Client: What is the target, and which part of it matters here?

Consultant: It is SecB from Alphaproteobacteria, a chaperone that keeps proteins unfolded for export. The site lies mainly along a beta strand and a neighbouring helix. Every structure and binding outcome here is computed, and none is measured.

Client: The target sequence is: MSEETTQPEVRQVSQYIKDLSFENPKGTAGLNMASKKRPDIDIGVQVQGNKLEDDHYESVIHLNVTAKVDGEVMFLVELAYGSVWIFKDVPQDQLSPLVLIHAPSMAFPFARRIIADVTRDGSFPPLMMDPIDFAALYRRNQDNQASGETETPESIN

The starting minibinder, 64 residues long, is: GSLEVEFEFGELDEEEREELEEFLEALERPARRGEPFDLALFMRLMARYPPLFAKATRYRIRVR

Here is the predicted structure of the unmutated complex.
């Protein structure tokens, strides 16, 4: 008879693209403008955590990239990159940091590569994002909890 | 799960519409088997139909 053991488990099960969009609203004209003047890059980052069945959790990195030249958009990229994790027999107060810091830190290099691939395949120089400090992001969100985040329903088509 | 893909094109002729149907069928096959979306596959499939996707300036992929 095997003895049942209760020990902490932190394990990634899978990762995947949930939503990806790319837009080059000016087409060839935008490529011309971007070749003559380096675009200003703005990157928005958010992390969302979802409890799944049993001890499974989903962490989603939301990236919003906008590149502009002289106030005009050269390209836009939106990415929602998910990863599913098992967090079993961990202290209750560690679940949020695991979902909102650890998980996105581990998944980010893959999301970063997707951004680079999409921009390169859109005929722009590949955009290589700097590392993101998800612990700092988490602390900022803790400071802003009075205005809480609201999940938006997603449509299935 | 399900896969939702949107493109913005100009007018498509009959041949281009047939190519789009072929592309969508090939792209959806792994999703019907429950496999996660594969960006590399998506890009390779787009490259297979250059006249069609030369007309696209925007795409969006949503996996549910």
């Amino acid at each position: 008879m095997s003895e049942e053991t209760t020990q902490p488990e932190v394990r990634q099960v899978s990762q995947y693209i949930k939503d990806l969009s790319f837009e080059n609203p000016k087409g060839t004209a935008g490529l011309n403008m971007a070749s003559k003047k380096r675009p200003d890059i703005d990157i928005g980052v958010q992390v969302q955590g979802n409890k799944l069945e049993d001890d499974h959790y989903e962490s989603v990195i939301h990236l919003n990239v906008t590149a502009k030249v002289d106030g005009e958009v050269m390209f836009l990229v939106e990415l929602a990159y998910g990863s599913v994790w098992i967090f079993k027999d961990v202290p209750q107060d560690q679940l949020s940091p695991l979902v909102l810091i650890h998980a996105p830190s581990m998944a980010f290099p893959f999301a970063r590569r997707i951004i680079a691939d999409v921009t390169r395949d859109g005929s722009f120089p590949p955009l290589m994002m700097d590392p993101i400090d998800f612990a700092a992001l988490y602390r900022r969100n803790q400071d802003n909890q009075a205005s809480g985040e609201t999940e938006t329903p997603e449509s299935i088509n | 799960g399900s896969l939702e893909v949107e493109f913005e094109f100009g007018e498509l002729d009959e041949e281009e519409r047939e190519e789009l149907e072929e592309f969508l069928e090939a792209l959806e096959r792994p999703a019907r088997r429950g496999e996660p979306f594969d960006l590399a596959l998506f890009m390779r499939l787009m490259a297979r139909y250059p006249p069609l996707f030369a007309k696209a300036t925007r795409y969006r992929i949503r996996v549910r």

Each round edits the template, meaning the best binder so far. Would you expect valine in place of Ile61, with tyrosine in place of Arg62, to destabilise the complex?

Consultant: Yes, it is predicted to be less stable. Both sit in the binder's second strand. Neither version can be placed reliably on SecB, so contacts offer no explanation.

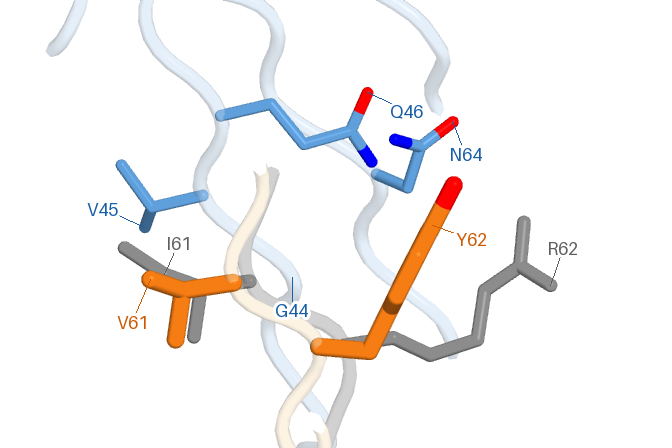
Valine in place of Ile61 and tyrosine in place of Arg62, old binder overlaid on the new pose, with old side chains gray, new ones orange, and target Gly44, Val45, Gln46 and Asn64 blue. Dashes in these pictures mark polar contacts in a single prediction; the discussion ignores those that don't recur across predictions.

Client: Does tyrosine in place of Ile61 bring stronger binding than the template's?

Consultant: No, predicted binding weakens. A large aromatic ring replaces a branched aliphatic side chain, and the binder's position remains uncertain.

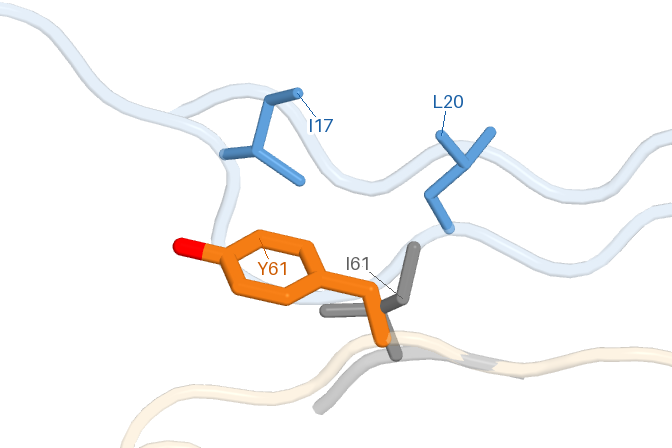
Tyrosine in place of Ile61, with target Ile17 and Leu20.

Client: How does a variant with lysine in place of Thr57, threonine in place of Arg60 and serine in place of Arg62 stack up?

Consultant: Behind the template, by prediction. The second strand loses two positive charges and gains one, but there is no trustworthy interface to interpret.

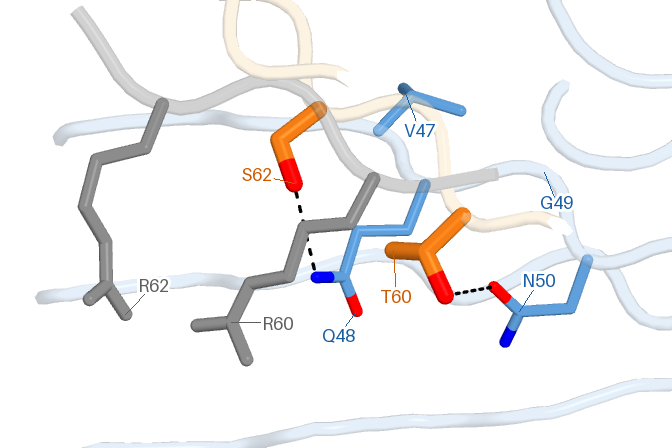
Threonine in place of Arg60 and serine in place of Arg62, old binder overlaid on the new pose, with target Val47 to Asn50.

Client: With phenylalanine in place of Ile61, leucine in place of Val63 and alanine in place of Arg64, is binding tightened or loosened?

Consultant: Loosened, as modelled. The strand's end becomes more hydrophobic without finding a definite place on SecB.

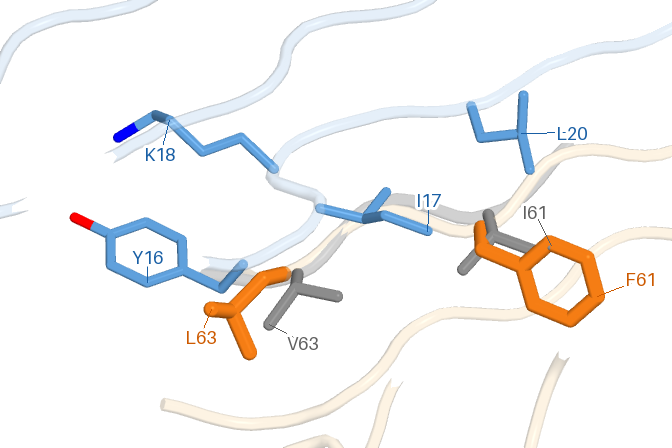
Phenylalanine in place of Ile61 and leucine in place of Val63, with target Tyr16, Ile17, Lys18 and Leu20.

Client: Is arginine in place of Ile61, with phenylalanine in place of Arg64, bad news for binding?

Consultant: Yes, the prediction is worse. Charge and hydrophobic bulk trade places along the strand, and the binding geometry stays unresolved.

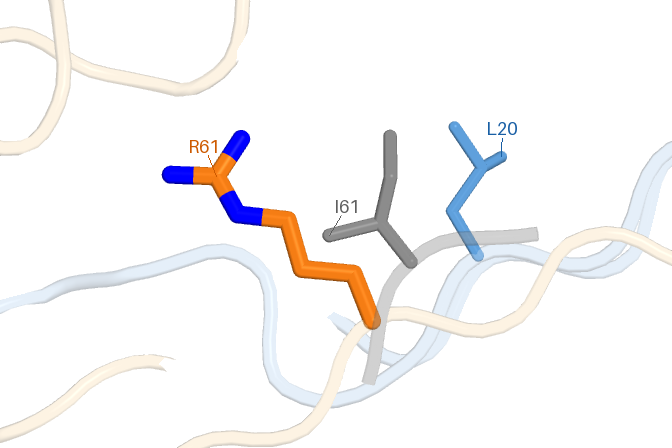
Arginine in place of Ile61, with target Leu20.

Client: Would lysine in place of Arg60 destabilise the complex?

Consultant: Yes, that is the prediction, although the positive charge is kept. Arginine's broader hydrogen-bonding group may matter, but without a settled structure that is a guess. The starting design remains the template.

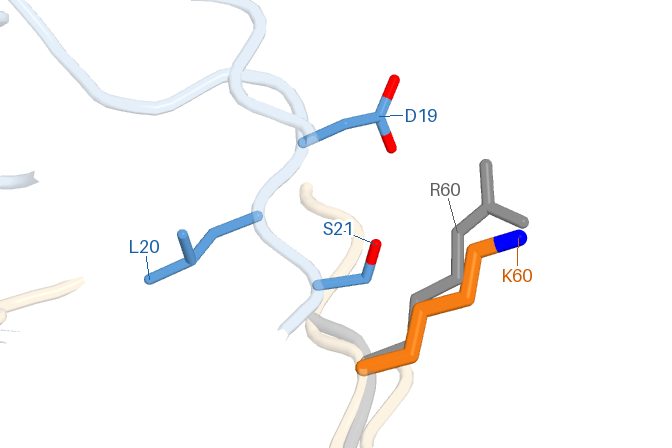
Lysine in place of Arg60, with target Asp19, Leu20 and Ser21.

Client: Does threonine in place of Asp38 strengthen binding?

Consultant: Yes, predicted binding is far stronger, and this becomes the template. The binder now has a well-defined position, yet Thr38, in a loop, only grazes target Gln15 and Ile17. Such light contact hardly explains the gain. Removing a charge beside the target's hydrophobic Ile17 may help, or the loop may take a better shape.

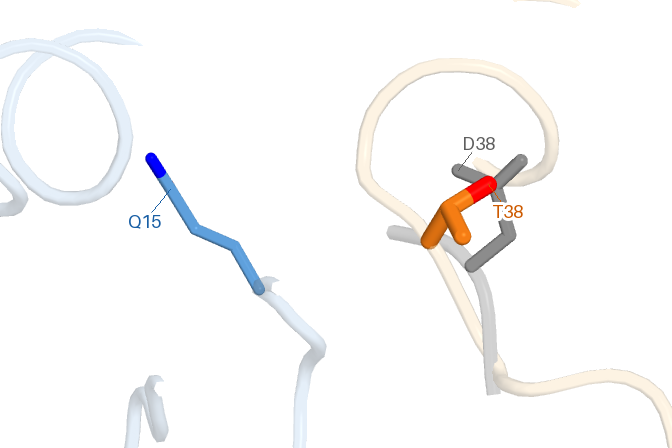
Threonine in place of Asp38, old binder overlaid on the new pose, with target Gln15.

Client: How does leucine in place of Met46, with phenylalanine in place of Tyr59, compare with that template?

Consultant: Far behind in predicted binding. Leu46, in the second helix, rests against target Asp117 and Asp121 as methionine does. Phe59 keeps the contacts with target Leu20 and Phe22 and adds Val118, while binder Val63 loses its packing against target Lys18. These small shifts explain little, and neither edit can be blamed alone.

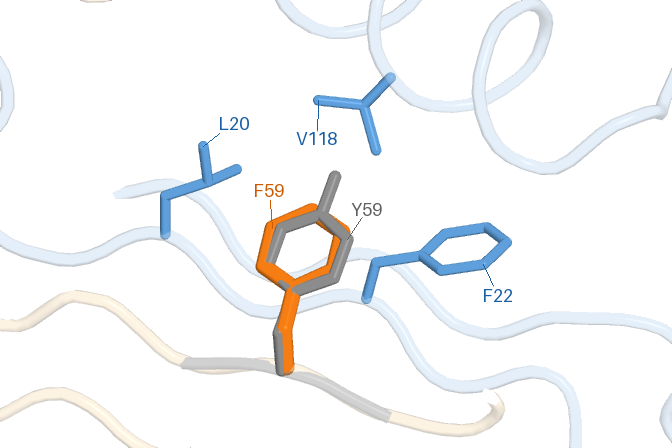
Phenylalanine in place of Tyr59, with target Leu20, Phe22 and Val118.

Client: With tyrosine in place of Arg60, is binding tightened or loosened?

Consultant: Greatly loosened, by prediction. Tyrosine still lies against target Ser21 but cannot keep arginine's salt bridge to target Asp19. Binder Arg62 picks up that bridge, apparently without making up the loss.

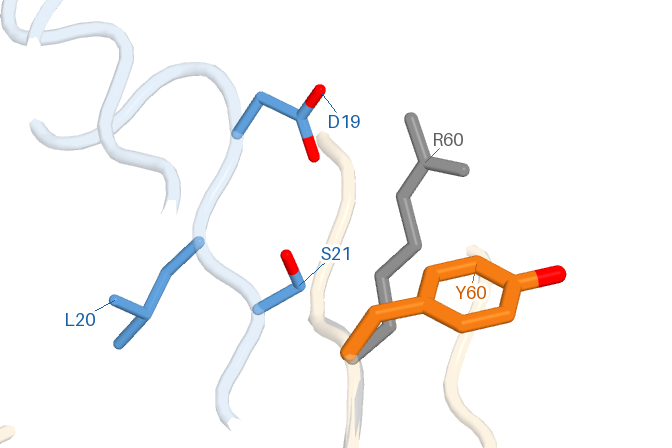
Tyrosine in place of Arg60, with target Asp19, Leu20 and Ser21.

Client: Is glutamate in place of both Phe53 and Ile61 bad news?

Consultant: Yes, predicted binding is far worse, and the binder loses its defined position. In the template, loop residue Phe53 brushes target Asp121 and Gly122, and Ile61 pairs backbones with target Leu20. New negative charges plausibly suit these acidic and hydrophobic neighbours poorly, though their effects cannot be separated.

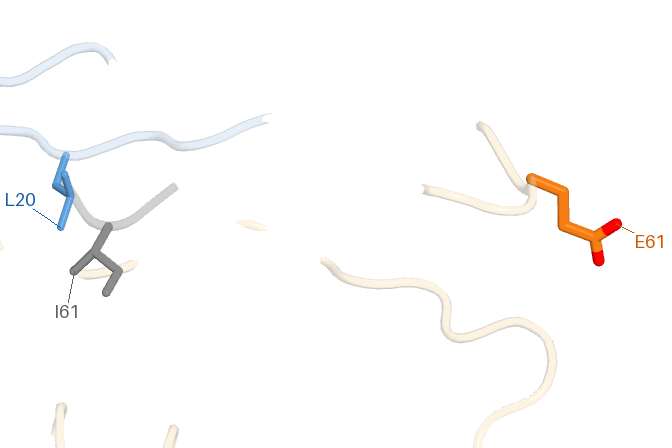
Glutamate in place of Ile61, overlaid on the template's pose, with target Leu20.

Client: Would you expect isoleucine in place of Pro36, tyrosine in place of Thr38 and asparagine in place of Phe53 to destabilise the complex?

Consultant: Yes, severely, as modelled. The original loop residues make only glancing contacts: Pro36 with target Tyr16, Thr38 with target Gln15 and Ile17, and Phe53 with target Asp121 and Gly122. The variant has no dependable placement, so the cause stays open.

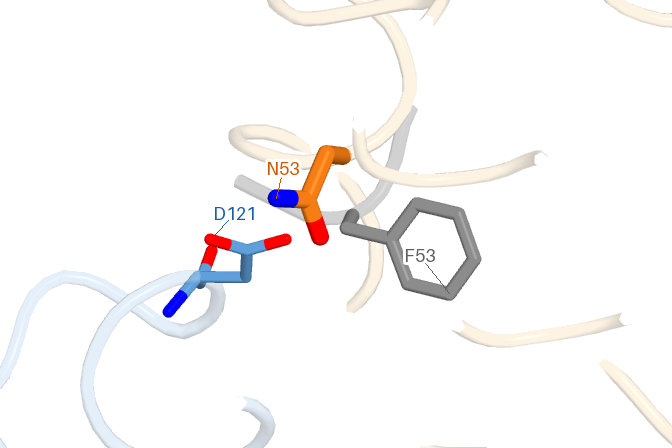
Asparagine in place of Phe53, overlaid on the template's pose, with target Asp121.

Client: Do leucine in place of Pro36, glutamate in place of Met43 and phenylalanine in place of Tyr59 bring stronger binding?

Consultant: Yes, stronger binding is predicted, and all three enter the template. Leu36 nestles against target Tyr16, which proline only skims. In the second helix, Glu43 turns packing against target Arg113 into a salt bridge, despite the like charge of target Asp117 nearby. Phe59 again reaches target Val118, but it also appears in a losing variant, and no edit earns the credit alone.

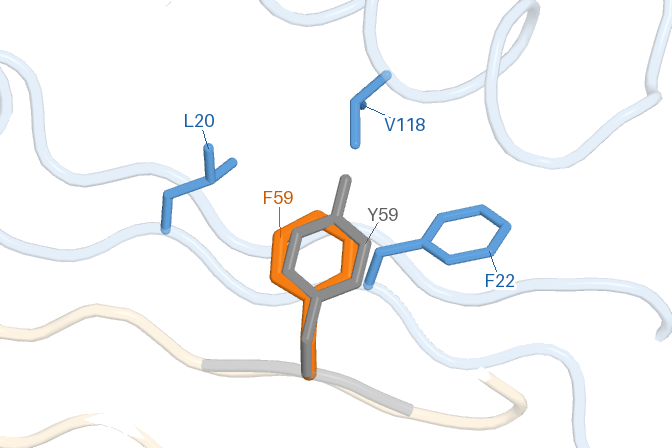
Phenylalanine in place of Tyr59, with target Leu20, Phe22 and Val118.

Client: How does arginine in place of Glu18, with glycine in place of Pro51, stack up?

Consultant: Ahead in predicted binding, so both are carried forward. Position 18, in the first helix, has no lasting target contact either way, and neither does Pro51. The backbones of Gly51 and Leu52 now hydrogen-bond to target Asp121, suggesting that glycine lets this loop reshape, though the edit is not tested alone. Binder Phe53 gains packing with target Phe22, and binder Phe42 takes over from Met46 against target Asp117. Binder Phe59 stops packing against target Leu20 and Phe22.

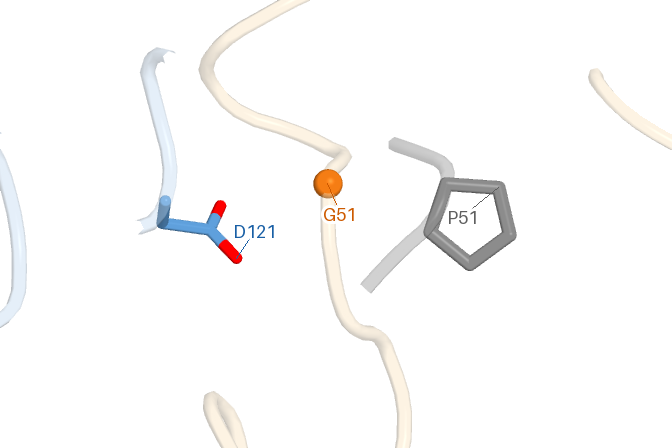
Glycine in place of Pro51, with target Asp121.

Client: With arginine in place of Pro50 and isoleucine in place of Phe53, does binding tighten or loosen?

Consultant: It is expected to loosen. Arg50 turns a faint contact with target Asp121 into a salt bridge, but approaches the positive target Arg120. Ile53 loses the ring's contacts with target Phe22 and Val118, and binder residues 51 to 54 lose their hydrogen bonds to target Asp121. The bridge seems a poor trade for that network.

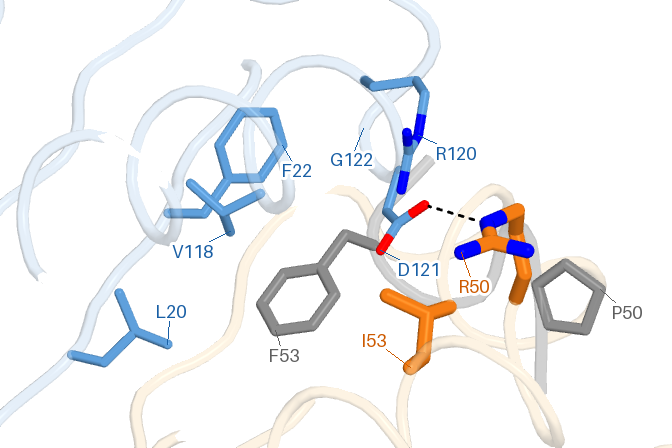
Arginine in place of Pro50 and isoleucine in place of Phe53, with target Phe22, Val118, Arg120 and Asp121.

Client: Is leucine in place of Ile61 bad news?

Consultant: Yes, predicted binding falls sharply. The backbone hydrogen bond to target Leu20 survives, but binder Phe42 loses its packing against target Asp117, as does binder Arg62 against target Asp19. Isoleucine's particular shape may seat the strand better, though the contacts do not fully explain so large a drop.

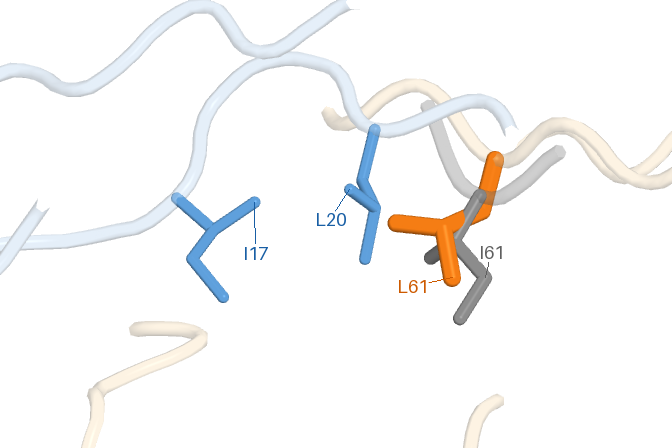
Leucine in place of Ile61, with target Ile17 and Leu20.

Client: Would leucine in place of Met46, isoleucine in place of Phe53 and proline in place of Thr57 destabilise the complex?

Consultant: Yes, lower stability is predicted. Ile53 keeps phenylalanine's contacts this time and adds target Gly122, Leu46 adds target Asp117, and Pro57 retains the backbone bond to target Asn24. Binder Phe59 also gains packing, while binder Phe42 and Arg62 lose the same contacts as in the previous round. Those losses may outweigh the gains, but no single edit can be blamed.

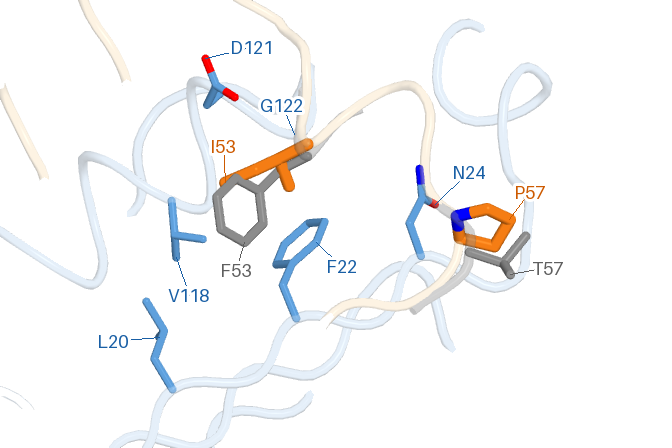
Isoleucine in place of Phe53 and proline in place of Thr57, with target Phe22, Asn24, Val118, Asp121 and Gly122.

Client: Does methionine in place of Phe53, with tyrosine in place of Phe59, bring stronger binding?

Consultant: No, computed binding weakens, and the template stands. Met53 merely brushes target Asp121, giving up Phe22 and Val118, while Tyr59 settles against target Leu20 and Phe22. Binder Phe42 leaves target Ile114 and Asp117, and binder Gly51 loses its hydrogen bond. Methionine may anchor the loop less well, although tyrosine could contribute too.

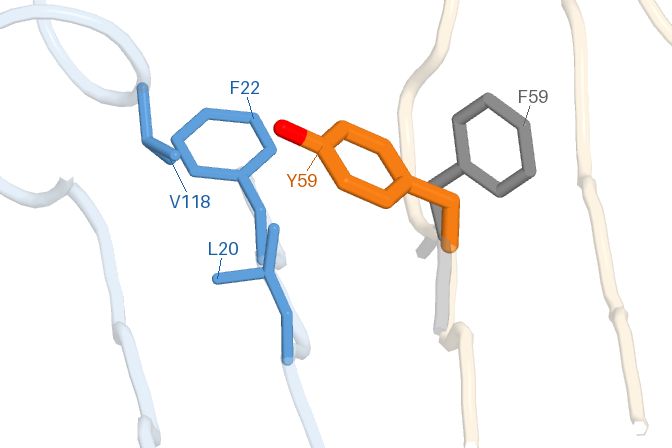
Tyrosine in place of Phe59, with target Leu20, Phe22 and Val118.

Client: Which design is best overall?

Consultant: The template carrying Arg18, Leu36, Thr38, Glu43, Gly51 and Phe59. It is predicted to bind far better than the start, with a confidently modelled interface. Its sequence is: GSLEVEFEFGELDEEERRELEEFLEALERPARRGELFTLALFERLMARYPGLFAKATRFRIRVR

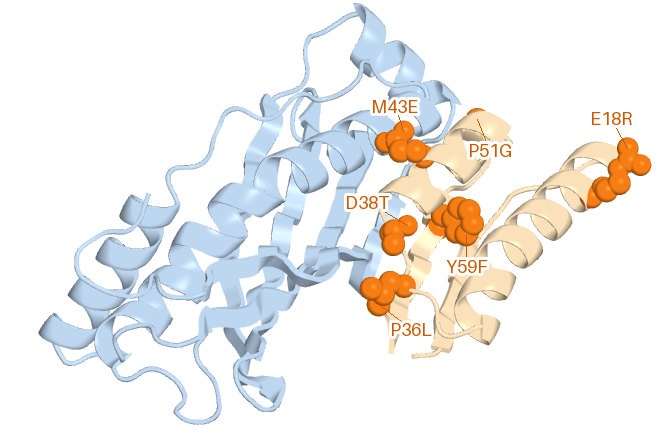
The whole final complex, target pale blue and binder pale orange, with side chains that differ from the start as orange spheres.

Client: What does this target want from a binder?

Consultant: The predictions favor a strand whose residues 57, 59, 61 and 63 pair backbones with target Asn24, Phe22, Leu20 and Lys18. Along it they prefer isoleucine at 61 and arginine at 60, which bridges to target Asp19 and Glu78.

Hydrophobic side chains cover the adjoining surface. Binder Leu36 and Phe37 meet target Tyr16 and Ile17, binder Leu39 meets target Phe110 and Ile114, and the binder's Phe42 and Phe53 rings span the target's strand and helix. Threonine rather than aspartate at 38 gives the clearest single gain. An acid at 43 facing target Arg113, and a glycine at 51 in a loop offering its backbone to target Asp121, are favored within combined edits.

The predictions argue against replacing Arg60 or Ile61, even with close relatives. Every variant lacking Phe53 also falls behind, though always alongside other edits, so keeping that ring is the safer choice.